# Nanobody replacements against glyceraldehyde dehydrogenase medium chain

The target is glyceraldehyde dehydrogenase medium chain (cutB) from Sulfolobus acidocaldarius.

Target sequence: MYPPEFSYVRAESLQEALKFLEGNDNTRPLAGGQSLIPMLKLRVLSPDYILDINRLNELNYVKTSLNGVSIGALTRYHDILSNDIVKSKVPLMHHATRTIGDMQVRNMGTIGGAISNADPASDMPVVLTALNATIILSSASGSRSVKALDFFKGPFTTDTNKGELVTQIEVPVLDGYKTVYKKVVRRAGDYALASVALAIKLKGNEIEDIKLAYGGVHDKPFRAMEVEKNVIGKKLNDDLVKDIASKVSSQINPPSDHRGSSWYRREVVKVLTMKAFKEVA

Starting nanobody, numbered sequentially: QVQLVESGGGVVQPGRSLRLSCAASGFTFSDYYMGWYRQAPGKQRELVAYIYGSSGSTYYADSVKGRFTISRDNSKNTMYLQMNSLKPEDTAVYYCARGDWTGFDYFDYWGQGTQVTVSS

Folding the sequences together gives this model.
Amino acid sequence: MYPPEFSYVRAESLQEALKFLEGNDNTRPLAGGQSLIPMLKLRVLSPDYILDINRLNELNYVKTSLNGVSIGALTRYHDILSNDIVKSKVPLMHHATRTIGDMQVRNMGTIGGAISNADPASDMPVVLTALNATIILSSASGSRSVKALDFFKGPFTTDTNKGELVTQIEVPVLDGYKTVYKKVVRRAGDYALASVALAIKLKGNEIEDIKLAYGGVHDKPFRAMEVEKNVIGKKLNDDLVKDIASKVSSQINPPSDHRGSSWYRREVVKVLTMKAFKEVA
Amino acid sequence: QVQLVESGGGVVQPGRSLRLSCAASGFTFSDYYMGWYRQAPGKQRELVAYIYGSSGSTYYADSVKGRFTISRDNSKNTMYLQMNSLKPEDTAVYYCARGDWTGFDYFDYWGQGTQVTVSS
């Protein structure tokens, strides 16, 4: 493995970072402690500049908001995991964060870095897609909002325009929902073979609303929109869950790689789906 | 045995077009994403484009976006790169690569390469 050729620059303020991005094409922001892992991936992307934004402490926060919970893009996984607002108001995110790697990964990784990288095996993009969170993109000229369903475009590809930086994530609070996040790994510390995020609201045993997303088994986080729509109003039971698992398994596009075949991942999705529904039933 | 064989390279004038092909064998082609890399003399190799599945998402390097189109025909186990409006800076050896989603390099097998030269 030999090192990529790039220039390293560190921003001391958000304004400085945004101005640098406006003026310098082919720049990749660095958030959190992903420098070692992103360095290996830089051979694929070949940026001219790495812009280190880790000093931007104004982007490190978790706050309640009118629309839910606002999370600054440089908030670390460790801080998300230990945050009482996230634990109580966004348990799906809390549960998913608990499954992320080892303690060093959680201490160094940031939510903004993870979603900007858009690794197909990453956990946070799946959670945000299930919740259809709002992602705030800032540039030197202003800001815009993008829903998670529109933000992830493919492997390592997002709706981020040149000169833009993810600065905030807004997550809805889903009162009355039961939530679960599950994933299958081949070995502890490995990337997920498949993952599922489920949020479901039941009236008795009848499905009032459902949010169902999968990771590791499509080119981007897969939101099972057609399945969700077709099960509203139905009674939750084992036969329905088997039907849901079968339909989702037929709609995903999992890869083959050294960890597992496309066929194997389809089977894992069926099992994960059934286990997720069992936990919330 | 995995094999990737590139073809379609050549010498062309600026502004012209070429179409590269990559014939794949030894694996279930439709299960893997595929990509094109290039390496100019004295430069690091760089990702040009990749394609996920038969009609899934594509990626293009900024330097080729709008000019190059990646495609694949899973029935023929073949990936293509249509290169329009070629520039001298597109001169390189072009490599076909098979994706490995979770590997360090994201691509685990490479072809021998085909030379593309753009000069007046």

All structures and effects on binding here are a prediction model's presumably sensible guesses, not measurements.

## T102→S + G103→E

The CDR3 pair T102→S + G103→E probably gives a poorer predicted binder, so the starting design remains the baseline. Binder T102 lies against target Y191 and hydrogen-bonds to target R259, while binder G103 grazes target H258. The candidate cannot be placed reliably, leaving the cause unclear.

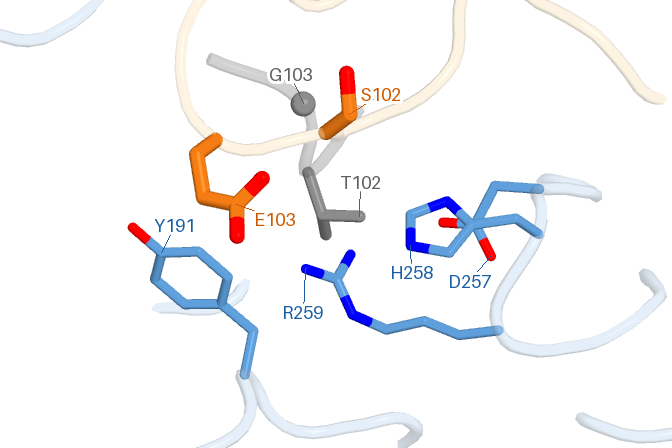
T102→S + G103→E near target Y191, H258 and R259, with old side chains gray, new ones orange and target residues blue. Only one of the repeated predictions is pictured each time, with dashes for its possible hydrogen bonds; the text counts only contacts that most of the models share.

## D31→W + Y32→N + S57→M + D100→R

Together, D31→W + Y32→N + S57→M + D100→R are predicted to destabilize the complex and are dropped. Binder D31, S57 and D100 hydrogen-bond to target S256, D219 and H258, respectively, and binder Y32 rests on target S256. Larger side chains may disrupt those bonds, but no dependable pose emerges to show it.

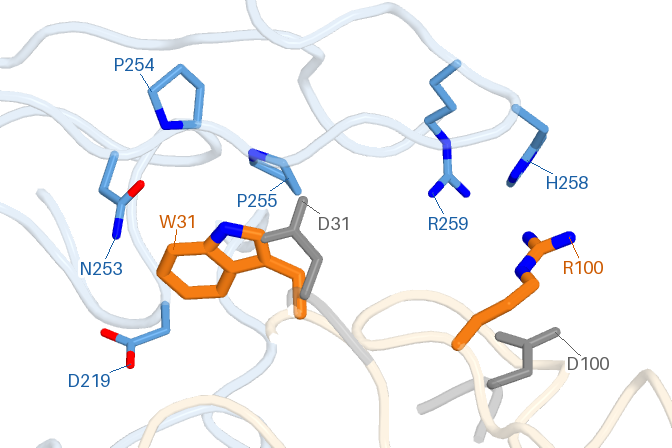
D31→W + D100→R near target D219, P255 and H258, with the old binder overlaid on the new pose.

## Y50→W + T102→S + G103→L + F104→P

The candidate with Y50→W + T102→S + G103→L + F104→P is a better predicted binder and becomes the baseline. In CDR2, W50 still covers target P155, though it loses tyrosine's hydrogen bond to that residue's backbone. In CDR3, S102 trades a hydrogen bond to target R259 for one to H258, which binder L103 now leans on. Binder D100 also gains a bond to the target's H258 backbone.

Binder P104 makes little contact, but proline may stiffen the loop. No replacement can be credited alone.

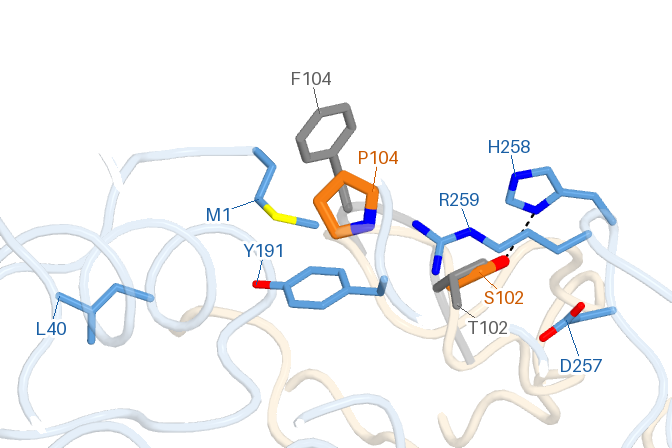
T102→S + F104→P with target L40, Y191, H258 and R259.

## D31→Y + Y52→H

D31→Y + Y52→H is predicted to destabilize the complex greatly, and the baseline stands. In CDR1, D31 hydrogen-bonds to target S256; in CDR2, Y52 lies along target H218 and D219 and bonds to the N253 backbone. Tyrosine may crowd the first site and histidine fall short at the second, though the new pose is too uncertain to tell.

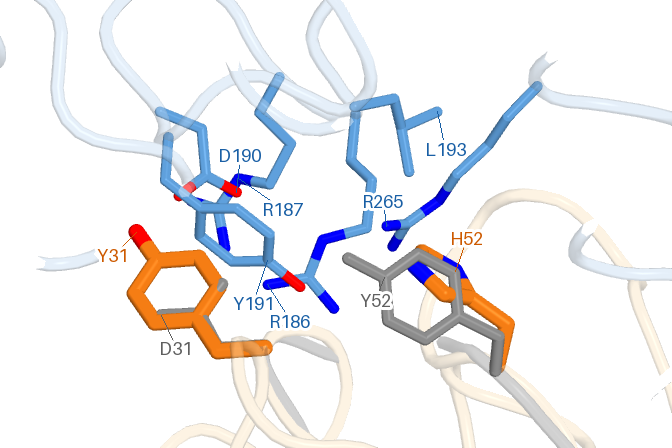
D31→Y + Y52→H near target R186, R187 and Y191, with the old binder overlaid on the new pose.

## G53→P + S55→G + S57→N

With G53→P + S55→G + S57→N in CDR2, predicted binding is essentially unchanged, so none is kept. The binder shifts, and its new P53 ring meets target P255. Binder G55 loses serine's hydrogen bond to target D219, whereas N57 preserves the bond from its position. Binder W101 leaves target P120 and P155, so gains and losses may cancel.

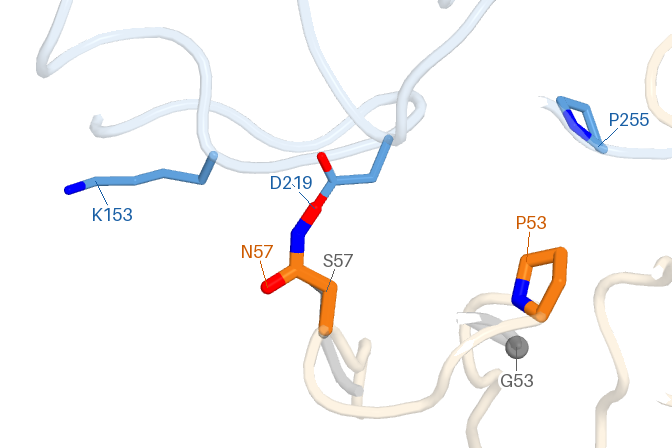
S57→N + G53→P with target K153, D219 and P255.

## G53→P + S55→G

G53→P + S55→G yields a slightly better predicted binder and is carried forward. Binder P53 again meets target P255, and position 55 again loses its bond to target D219. As the pose adjusts, binder Y52 gains a hydrogen bond to that aspartate's backbone. Comparison with the previous candidate suggests that serine suits position 57 marginally better than asparagine.

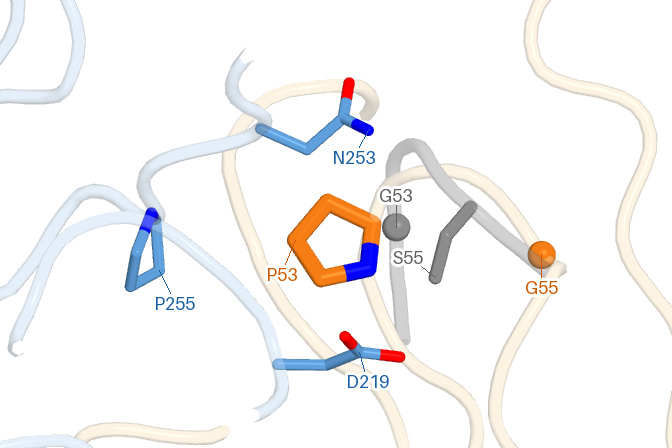
G53→P + S55→G with target D219, N253 and P255.

## S57→K

S57→K makes a far poorer predicted binder and is discarded. Binder S57 sits against target D219 and hydrogen-bonds to it. Lysine offers a complementary charge, yet the candidate has no trustworthy pose. Its long side chain may not fit where serine and asparagine do.

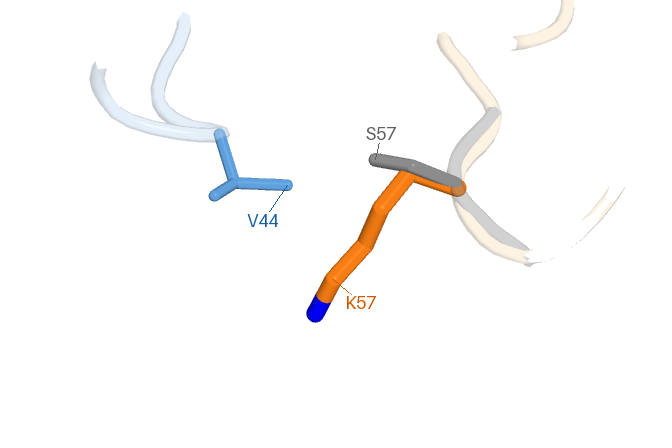
S57→K near target V44, with the old binder overlaid on the new pose.

## S54→D

The CDR2 replacement S54→D is predicted to destabilize the complex severely and is not kept. Binder S54 only brushes target N253, and the candidate's placement is uncertain, so the contacts do not explain the loss.

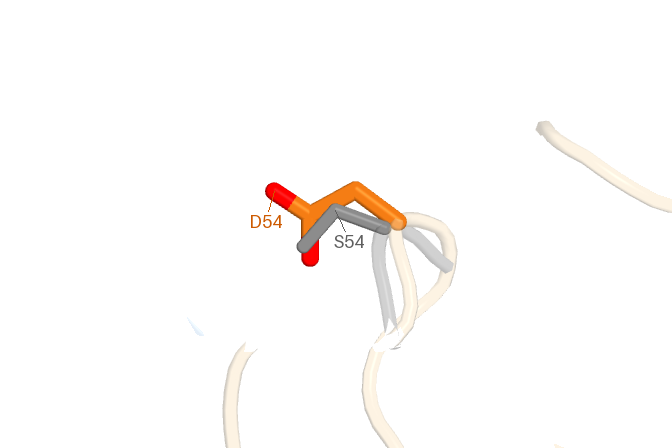
S54→D with the old binder overlaid on the new pose and no target residue close enough to draw.

## S54→R + W101→F

S54→R + W101→F is predicted to stabilize the complex, and both enter the baseline. In a shifted pose, binder R54 hydrogen-bonds to target N253, S262 and the P254 backbone, despite the like charge of target R266 nearby. Arginine's reach and donor groups plausibly suit this polar patch.

In CDR3, F101 keeps tryptophan's contacts with target P155 and F156 while exchanging L40 for P120. Either replacement could contribute.

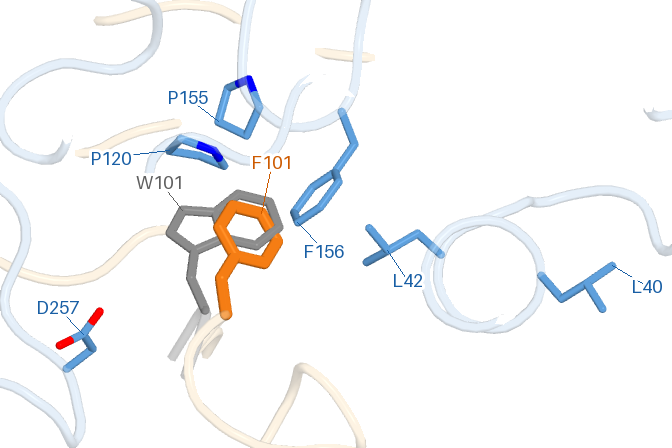
W101→F with target L40, P120, P155 and F156.

## R54→Y

A far poorer predicted binder results from R54→Y, so arginine stays. No reliable pose is found, but a rigid ring with a lone hydroxyl probably cannot reproduce arginine's bonds to target N253, P254 and S262.

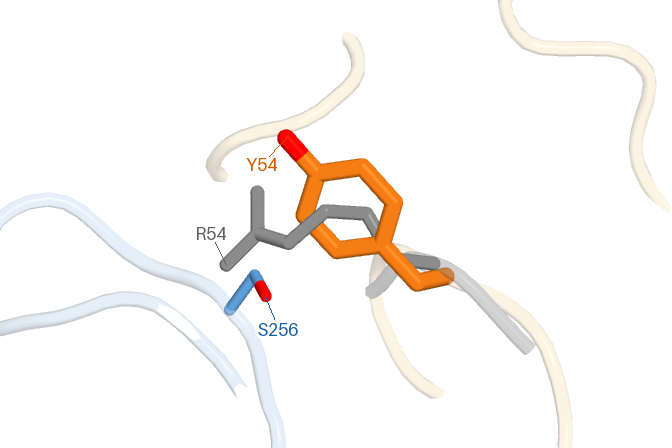
R54→Y near target S256, with the old binder overlaid on the new pose.

## R54→S + Y106→W + F107→M

R54→S + Y106→W + F107→M leaves predicted stability about level, and the baseline holds. Binder S54 gives up arginine's hydrogen bonds. In CDR3, W106 reaches target K41 and V44 as well as F156, tyrosine's partner, while position 107 makes no lasting contact either way. The shifted binder also forms a salt bridge from its D105 to target R43. Gains in CDR3 may offset the loss in CDR2.

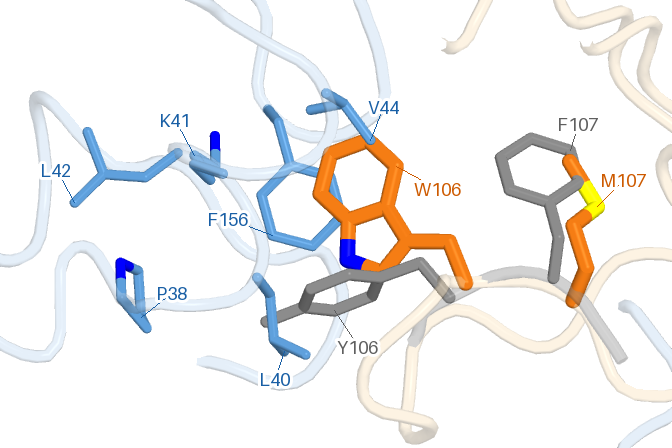
Y106→W + F107→M with target K41, V44 and F156.

## Y33→W + R54→S + Y106→W

Y33→W + R54→S + Y106→W is probably a poorer predicted binder and is set aside. Binder W106 spreads across target K41, V44, L45 and F156, but arginine's bonds vanish, and the shifted binder's Y52 loses packing against target N253 and P255. Position 33 in CDR1 has no consistent target contact before or after, so any effect there is presumably indirect.

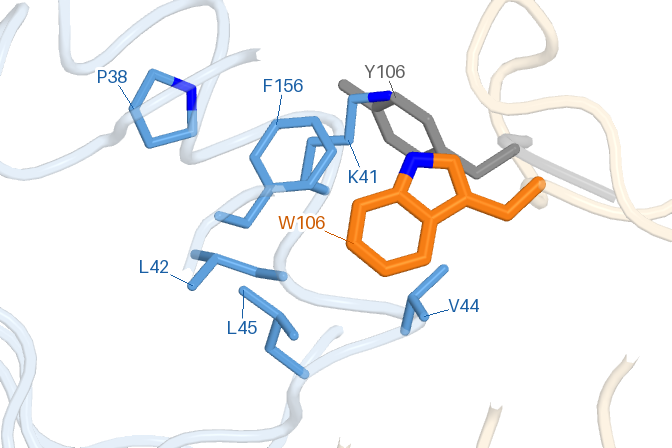
Y106→W with target K41, V44, L45 and F156.

## R54→S + Y59→W + F101→L

Combining R54→S + Y59→W + F101→L is predicted to destabilize the complex, so the baseline is retained. The pose moves, and W59 in CDR2 settles against target L40 and T157. However, binder S54 bonds only to target N253, and the smaller binder L101 loses target P120. These losses may outweigh the added packing.

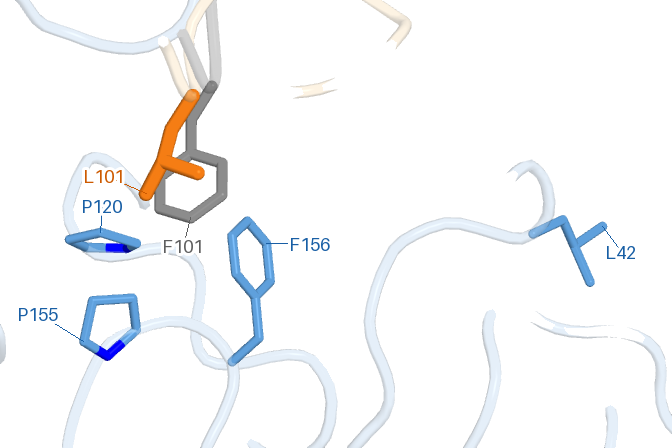
F101→L with target P120, P155 and F156.

## Y33→F + Y106→W

Y33→F + Y106→W is predicted to stabilize the complex and becomes the baseline. Binder W106 adds target V44 and L45 to the existing F156 contact, and binder P104 meets target L40. The larger ring seems to suit this hydrophobic patch, this time with binder R54 still in place. Binder F33 makes no persistent target contact, though it could help indirectly.

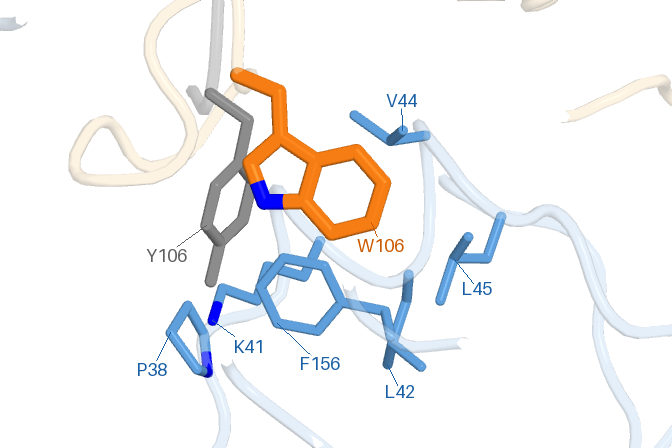
Y106→W with target V44, L45 and F156.

## R54→Q + P104→H + W106→D

R54→Q + P104→H + W106→D produces a far poorer predicted binder and is rejected. Binder Q54 merely skims target N253, and in the altered pose binder H104 contacts target Y191 instead of L40. Binder D106 touches target L40 and bonds to the K41 backbone but abandons V44, L45 and F156. Losing both the polar network and the hydrophobic cover is a likely cause.

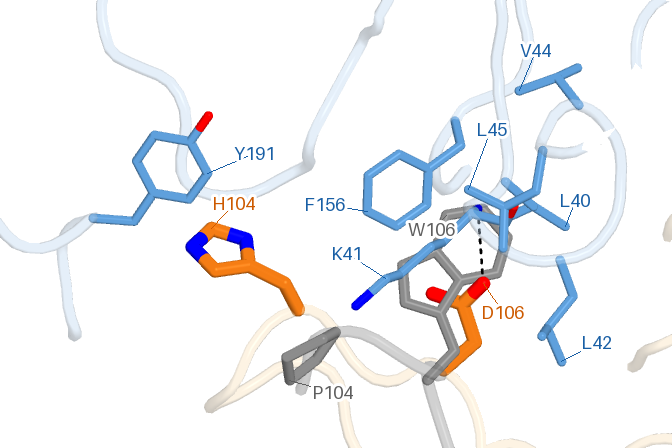
W106→D + P104→H with target L40, K41, V44, F156 and Y191.

## The resulting design and what the target favors

The best design carries Y33→F + Y50→W + G53→P + S54→R + S55→G + W101→F + T102→S + G103→L + F104→P + Y106→W. It is a far better predicted binder than the start, with a confidently modelled interface.

Final sequence: QVQLVESGGGVVQPGRSLRLSCAASGFTFSDYFMGWYRQAPGKQRELVAWIYPRGGSTYYADSVKGRFTISRDNSKNTMYLQMNSLKPEDTAVYYCARGDFSLPDWFDYWGQGTQVTVSS

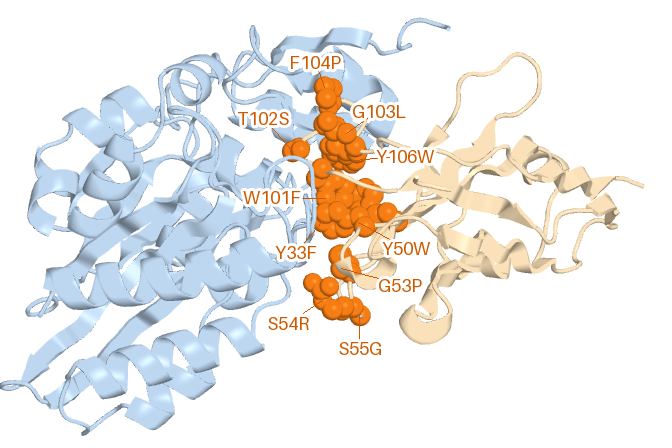
The whole final complex, with the target pale blue, the binder pale orange and side chains that differ from the start as orange spheres.

Along the target's N253 to S262 stretch and at H218 and D219, the predictions favor well-placed hydrogen bonding. The binder supplies it with aspartates at 31 and 100, tyrosine at 52, arginine at 54 and a small polar residue at 57, while its P53 rests against target P255.

On the target's nonpolar surfaces, they favor aromatic rings: binder W50 on target P155, binder F101 on target P155 and F156, and binder W106 across target V44, L45 and F156.

They disfavor lysine at binder position 57 and aspartate or tyrosine at 54. Combined replacements also argue, less directly, against bulky rings at 31, a charge at 106, and giving up R54's hydrogen bonds for extra packing elsewhere.